The target is a cyclophilin-like domain-containing protein from Actinomycetes.

Target sequence: MSATRVRLSTPDAEIVVRTADNPTSRDFVAKLPLTLTFEDFAGKEKISHLPERLTTGGSPGSVTRNGALIYYKPCSHLGFYYNADGGHDDDVITIGDIESGMRQLDHLEQGPVTVEVIE

Starting binder sequence: GLSRELRLKMRKLRSPEYTKKKQLEIIKDLKETATKEELKEFIEVFKSQKPPEDVAIKQEDVIAMLEAKVNQ

The two are predicted to dock like this:
């Protein structure tokens, strides 16, 4: 059974994420499609605030790594790490990993991003 | 660059998920525990990011509170 894939797209970018298998990633997928806006955070991540919080019970924390799409529980942030420092964080839940389009992350800041399931 | 702990505090100060009371507690903790050099770097990084919308304490006011500590 292949994992669900999610596409994040703008007119100039396409990033495909292979989703993880946890309750939070499944809740994220269930809430798609979304339109999100991303911004850089501290030279480490591209983040977007999700006004509707994801369920987090049963989902483990993670070691931060480049190319991960994550959910940061305290702030309800969806984010991509591109300059991770490798620390473990109980509050960082892996939603998935970039399958293609890593070099296009900066494009996500240029305007609204469509986020949708693709199978 | 900023330590992980300082980046997490910055993230919280930019989040609409945090109440004014909780954000003031974070600011107090920063003033009490960070060095002046760390606060200067924190302020520089904070200024470089787009001002957050829908937050309990506006970015400019957080900066002013931290600058007051740096200038003591």
């Amino acid at each position: 059974m292949s994992a669900t894939r999610v596409r994040l797209s703008t007119p100039d970018a396409e990033i495909v994420v292979r989703t993880a298998d946890n309750p939070t990633s499944r809740d994220f997928v269930a809430k798609l499609p979304l339109t999100l806006t991303f911004e850089d955070f501290a030279g480490k991540e591209k983040i977007s605030h999700l006004p509707e919080r994801l369920t987090t019970g049963g989902s483990p924390g993670s070691v931060t790594r480049n190319g991960a799409l994550i959910y940061y529980k305290p702030c309800s942030h969806l984010g991509f790490y591109y300059n991770a420092d490798g620390g473990h964080d109980d509050d960082v839940i892996t939603i998935g990993d970039i399958e293609s389009g890593m070099r296009q992350l900066d494009h996500l800041e240029q305007g609204p991003v469509t986020v949708e399931v693709i199978e | 660059g900023l330590s992980r702990e300082l980046r997490l505090k910055m993230r919280k100060l930019r989040s609409p998920e945090y109440t004014k009371k909780k954000q003031l507690e974070i600011i107090k903790d920063l003033k009490e525990t960070a060095t002046k050099e760390e606060l200067k770097e924190f302020i520089e990084v904070f200024k470089s990011q787009k001002p957050p919308e829908d937050v309990a304490i506006k970015q400019e006011d957080v900066i002013a509170m931290l600058e007051a500590k740096v200038n003591q």

All structures and binding effects here are computed rather than measured, so they may be mistaken.

## Ser15 to Val

What happens when Ser15, in a binder loop, becomes Val?

Prediction: The mutant ranks about the same, and the parent sequence stays. Either side chain rests against the target's Cys75, so a greasier one seems to add little.

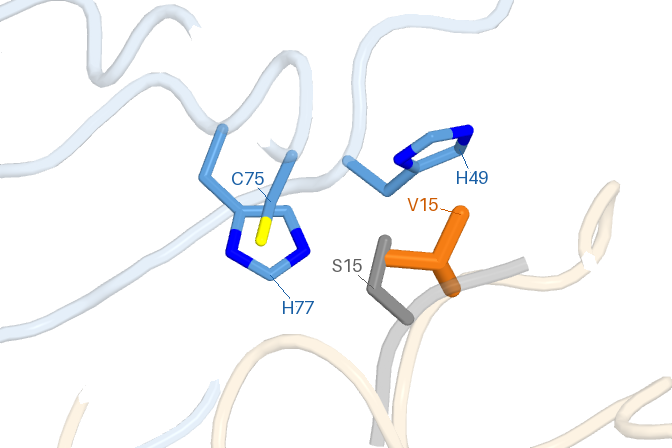
Ser15 to Val near Cys75, with the old side chain gray, the new one orange and target residues blue. Throughout, dashed lines are the polar contacts of just the one model drawn; the text follows the consensus of the predictions, so the two can differ.

## Leu8 to Asn

How does the binder's first helix respond to changing Leu8 to Asn?

Prediction: It ranks far better, and Asn8 joins the parent sequence. Asn keeps leucine's contact with the target's Tyr72 and adds a hydrogen bond to its Asp89. An amide probably suits this acidic neighbor better than a hydrocarbon does.

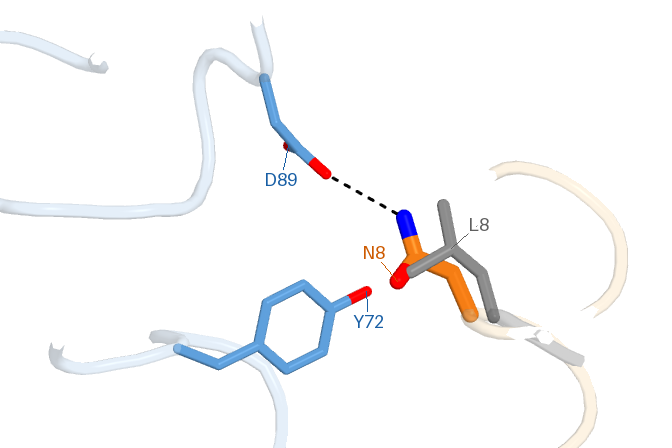
Leu8 to Asn beside the target's Tyr72 and Asp89.

## Arg4 to Lys

Does changing Arg4 to Lys, which keeps the charge, matter?

Prediction: This mutant ranks worse. Lys still hydrogen-bonds to the target's His88 backbone, but loses arginine's salt bridge to Asp85 and its packing against Gly87 and Asp89. Arginine's longer reach and broader tip may fit this target loop better.

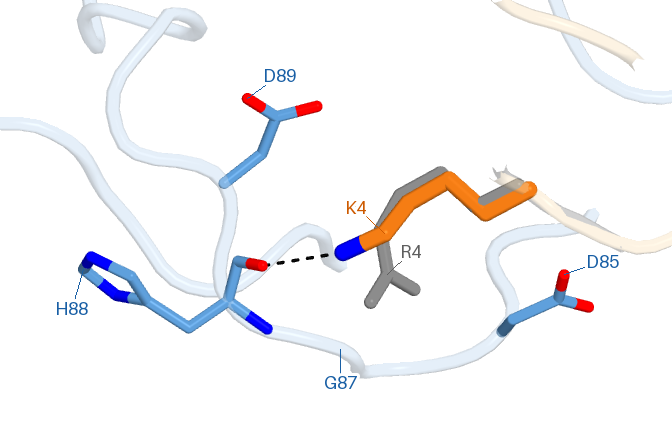
Arg4 to Lys with the target's Asp85, Gly87, His88 and Asp89.

## Arg4 to Glu

What about reversing the charge, from Arg4 to Glu?

Prediction: The result ranks far worse, and the binder cannot be placed reliably on the target. A likely cause is repulsion from the target's Asp85 and Asp89, both of which Arg touched.

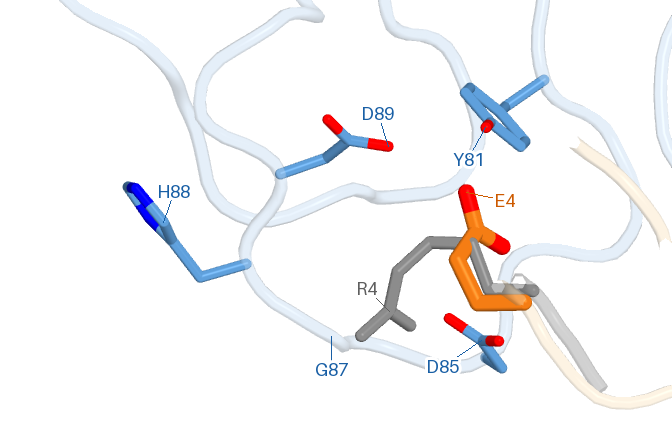
Arg4 to Glu, overlaid on the parent's pose, near the target's Asp85 and Asp89.

## Gln49 to Asn

What does shortening the binder's loop residue Gln49 to Asn do?

Prediction: The shorter amide ranks worse. Gln lies against the target's Phe41 and hydrogen-bonds to its Ala42 backbone. Asn bonds to the target's Asp40 backbone instead, apparently lacking the reach for the original contacts.

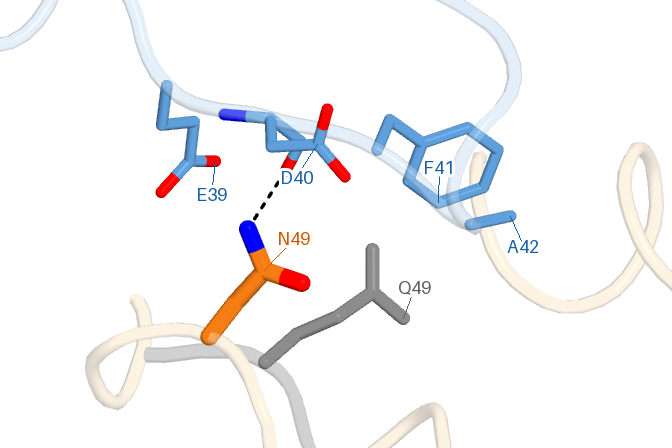
Gln49 to Asn near the target's Asp40, Phe41 and Ala42.

## Arg7 to Leu

How does changing Arg7 to Leu in the first helix fare?

Prediction: Leu ranks better and is carried forward. Arg formed a salt bridge with the target's Asp85, but also sat close to its positively charged Lys44. Leu keeps the packing against the target's Phe41, and relief from repulsion plausibly outweighs the lost bridge.

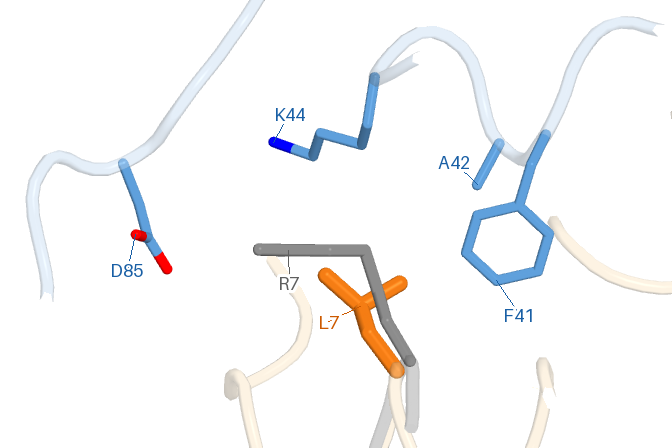
Arg7 to Leu among the target's Phe41, Lys44 and Asp85.

## Leu7 to Ile, Arg11 to Tyr

What follows from pairing Leu7 to Ile with Arg11 to Tyr?

Prediction: Together they rank far worse. Ile still meets the target's Phe41 and also touches its Lys44. Tyr keeps arginine's aromatic neighbors, but the salt bridge to the target's Glu45 becomes a hydrogen bond. Either the lost charge or isoleucine's branching near the helix backbone could be responsible.

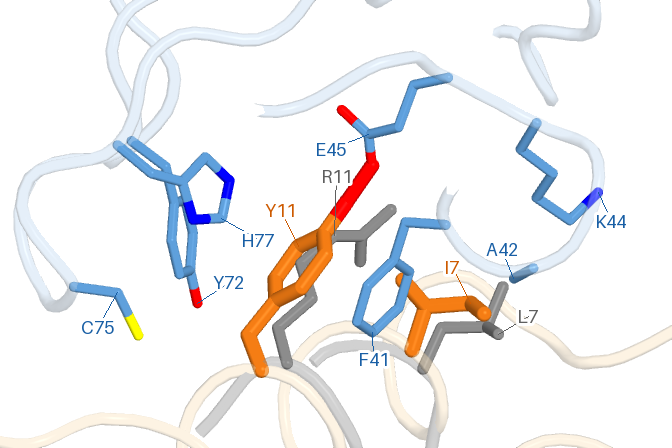
Leu7 to Ile and Arg11 to Tyr with the target's Phe41, Lys44 and Glu45.

## Pro16 to Asp

In the loop after the first helix, what comes of changing Pro16 to Asp?

Prediction: The mutant ranks worse. Proline's ring leans on the target's His49, while Asp finds no lasting partner. Losing proline's rigidity may also loosen the binder's loop.

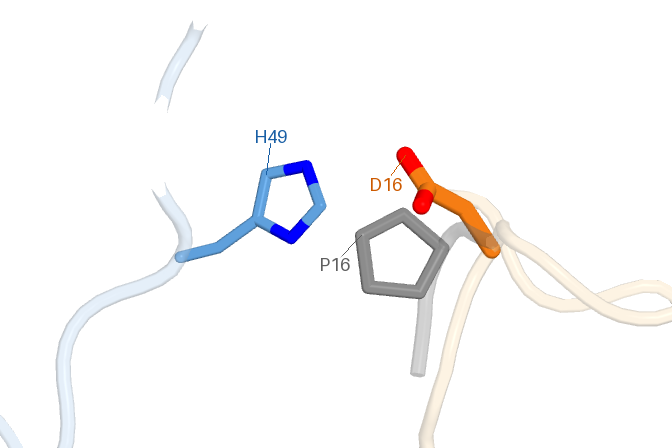
Pro16 to Asp beside the target's His49.

## Arg4 to Glu, Gln49 to Ser

Where does Arg4 to Glu land when combined with Gln49 to Ser?

Prediction: The pair ranks far worse. Glu puts a negative charge beside the target's Asp85, formerly a salt bridge partner. Ser gives up the hydrogen bond to the target's Ala42 backbone and only grazes its Asp40. Glu4 was already very costly alone, so serine's share is unclear.

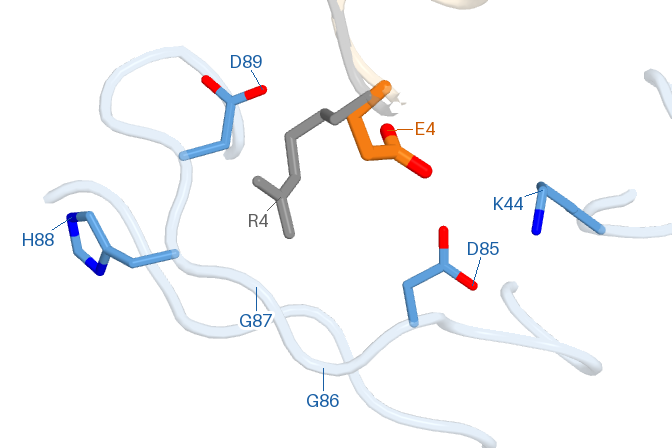
Arg4 to Glu near the target's Asp85 and Asp89.

## Arg11 to Met

What if Arg11 becomes Met, which is long but uncharged?

Prediction: Met ranks worse. It still nestles against the target's Phe41, Tyr72 and His77, but cannot form the salt bridge to Glu45. That suggests this site rewards charge as well as packing.

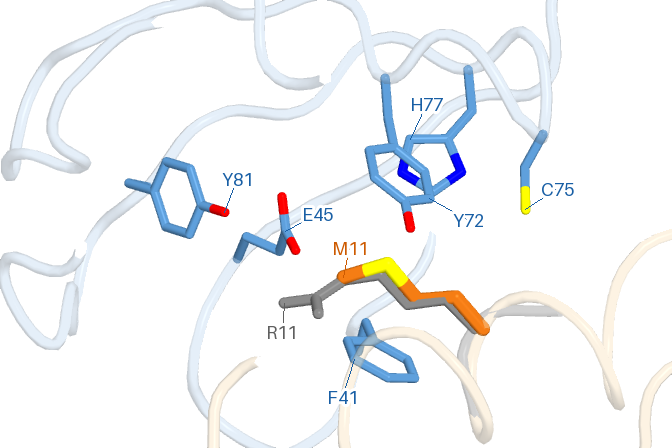
Arg11 to Met among the target's Phe41, Glu45, Tyr72 and His77.

## Arg4 to Asn, Lys12 to Trp

How do Arg4 to Asn and Lys12 to Trp perform together?

Prediction: They rank about level with the parent sequence and are not kept. Asn loses the bridge to the target's Asp85 and merely brushes its Asp89. Trp trades lysine's contact with the target's Pro74 for packing and a hydrogen bond at Tyr72. A gain may be offsetting a loss, though neither change is tested alone.

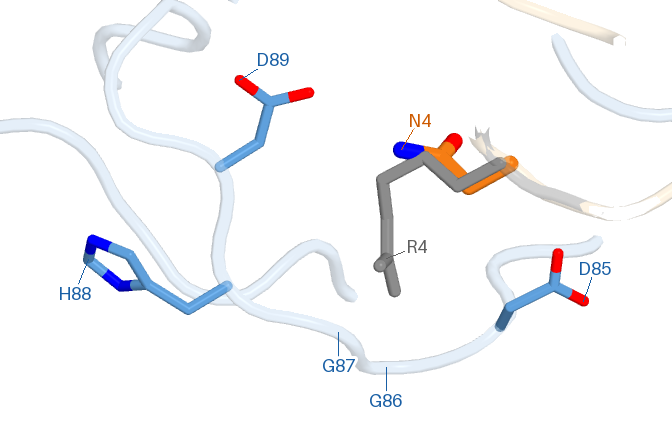
Arg4 to Asn near the target's Asp85 and Asp89.

## Glu17 to Leu, Tyr18 to Asn

What is the effect of two loop changes, Glu17 to Leu and Tyr18 to Asn?

Prediction: The ranking hardly moves, so the parent sequence stands. Leu stays against the target's Cys75 and Ser76 without the salt bridge to Arg53, and Asn lets go of the target's Pro74. The lost contacts appear to count for little.

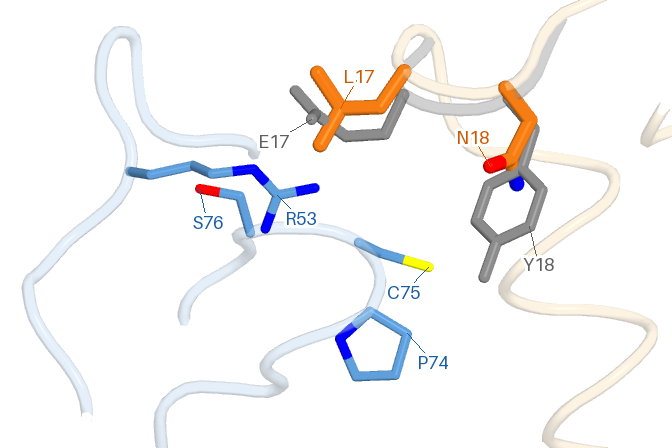
Glu17 to Leu and Tyr18 to Asn with the target's Arg53, Pro74, Cys75 and Ser76.

## Ser15 to Thr

Does adding a methyl group, from Ser15 to Thr, make a difference?

Prediction: Thr ranks about the same and is not adopted. Like Ser and Val, it touches the target's Cys75, so this spot seems to accept several small side chains.

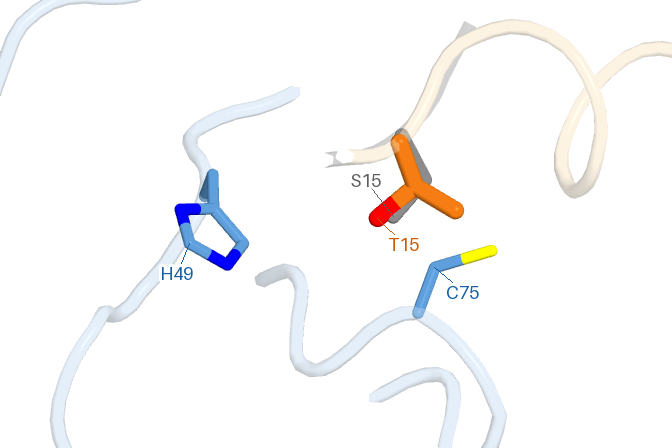
Ser15 to Thr beside the target's His49 and Cys75.

## Glu17 to Phe, Gln49 to Leu

What happens with two hydrophobic changes, Glu17 to Phe and Gln49 to Leu?

Prediction: This combination ranks far worse. Phe lies against the target's Arg53 where Glu made a salt bridge. Leu touches the target's Phe41 but cannot hydrogen-bond to its Ala42 backbone. Earlier mutants cast more suspicion on losing Gln49, though phenylalanine's bulk could contribute.

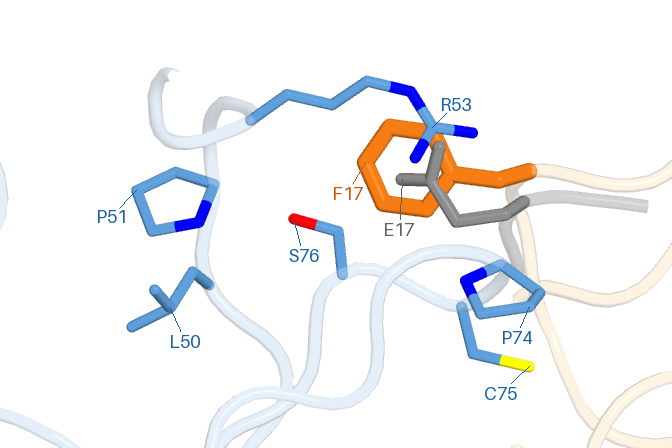
Glu17 to Phe near the target's Arg53, Cys75 and Ser76.

## Tyr18 to Val

How does trimming Tyr18 to Val play out?

Prediction: The mutant ranks roughly even, and Tyr stays. The ring rested on the target's Pro74, whereas Val only skims Pro74 and Cys75, again suggesting a dispensable contact.

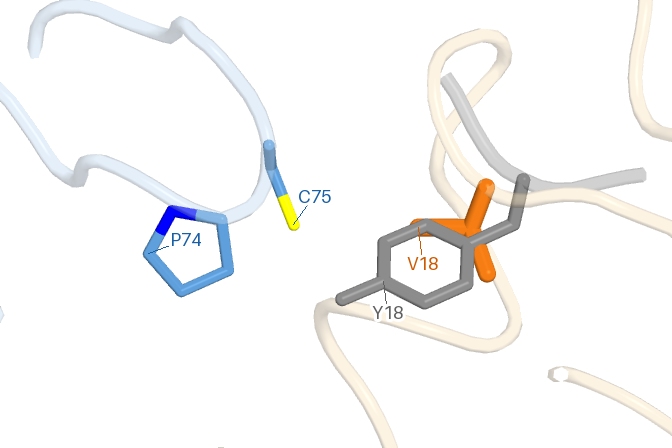
Tyr18 to Val beside the target's Pro74 and Cys75.

## Leu7 to Phe

What does enlarging Leu7 to Phe do?

Prediction: Phe ranks far worse. It touches the target's Ala42 and Lys44 as well as Phe41, while the binder's Asn8 loses a hydrogen bond to the target's Tyr72. Crowding is possible, but the contacts don't clearly explain so large a drop.

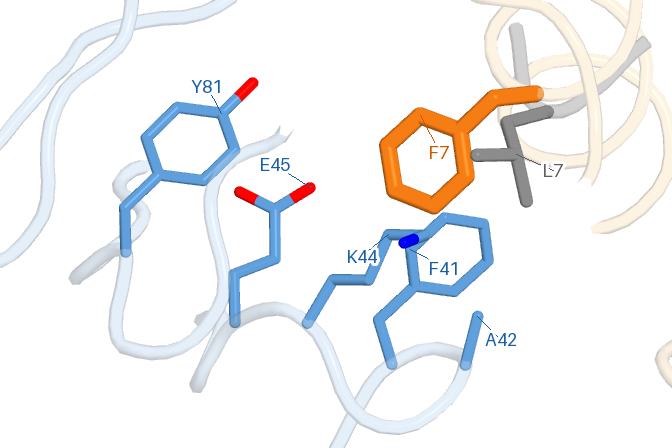
Leu7 to Phe among the target's Phe41, Ala42 and Lys44.

## Asn8 to Arg

How does the binder fare on changing Asn8 to Arg?

Prediction: It ranks worse. Arg forms a salt bridge with the target's Asp89 but abandons its Tyr72, whereas Asn hydrogen-bonded to both. A compact side chain linking the two seems preferable.

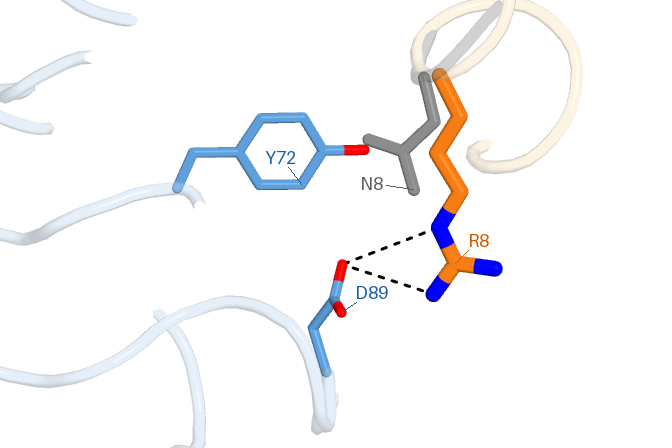
Asn8 to Arg with the target's Tyr72 and Asp89.

## Arg11 to Lys, Pro52 to Lys

What results from Arg11 to Lys alongside Pro52 to Lys?

Prediction: The mutant ranks better, and both changes enter the parent sequence. Lys11 preserves the bridge to the target's Glu45 and the packing against Phe41, Tyr72 and His77. In a binder loop where Pro had no stable partner, Lys52 pairs with the target's Glu39. That new salt bridge may explain the gain, but neither change is isolated.

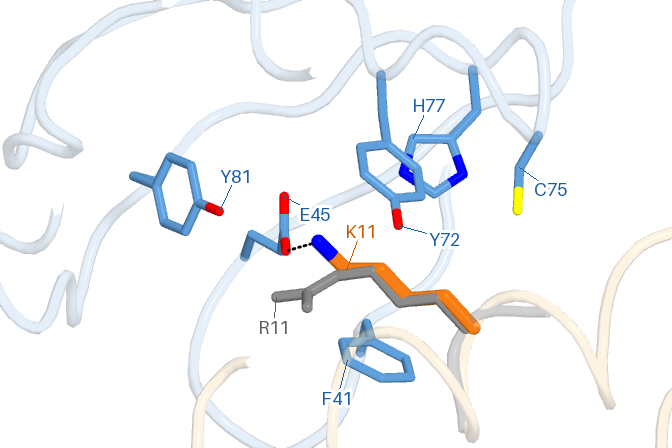
Arg11 to Lys among the target's Phe41, Glu45, Tyr72 and His77.

## Leu7 to Asp, Lys52 to Ser

What about Leu7 to Asp together with Lys52 to Ser?

Prediction: The two rank far worse, with no dependable binding pose. Asp would put a charge where Leu met the target's Phe41, and Ser cannot form a salt bridge with its Glu39. Either could contribute.

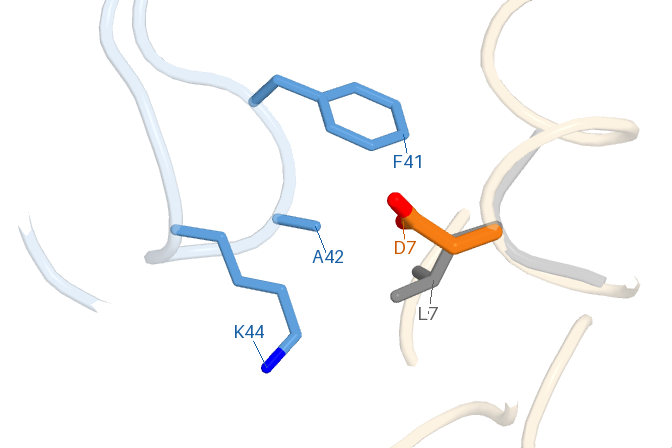
Leu7 to Asp, overlaid on the parent's pose, near the target's Phe41, Ala42 and Lys44.

## What this target wants

The best design carries Arg7 to Leu, Leu8 to Asn, Arg11 to Lys and Pro52 to Lys. It ranks far better than the start, and its interface is predicted with confidence.

Final binder sequence: GLSRELLNKMKKLRSPEYTKKKQLEIIKDLKETATKEELKEFIEVFKSQKPKEDVAIKQEDVIAMLEAKVNQ

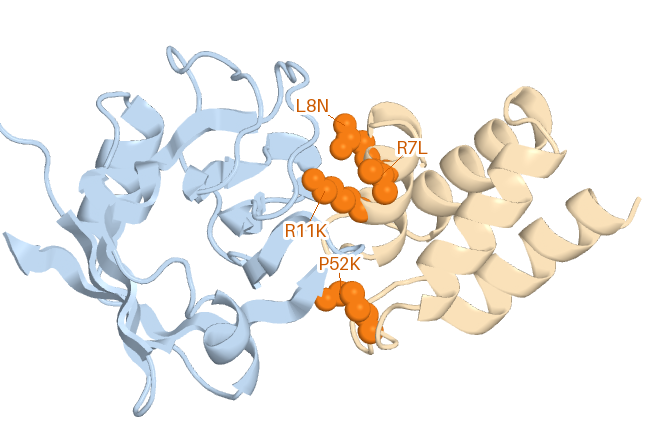
The final complex, with the target pale blue, the binder pale orange and side chains that differ from the start as orange spheres.

The predictions favor an interface built on the binder's first helix. They prefer Arg4 for the target's acidic loop around Asp85, Leu7 against the target's Phe41, and a compact, polar Asn8 between the target's Tyr72 and Asp89. Binder position 11 does best with a long, positive side chain that lies along the target's aromatic rings and reaches its Glu45.

In the binder's loops, they favor Pro16 against the target's His49, Gln49 bonded to the target's Ala42 backbone, and probably Lys52 near the target's Glu39. Binder positions 15 and 18 look forgiving, and position 17 may be too.

For predicted binding, the things to avoid are an acid at binder position 4 or 16, Phe at 7, Leu or Arg at 8, an uncharged residue at 11 and a shortened amide at 49. Charged residues at position 7 also look unfavorable, though the evidence for Asp comes from a paired change.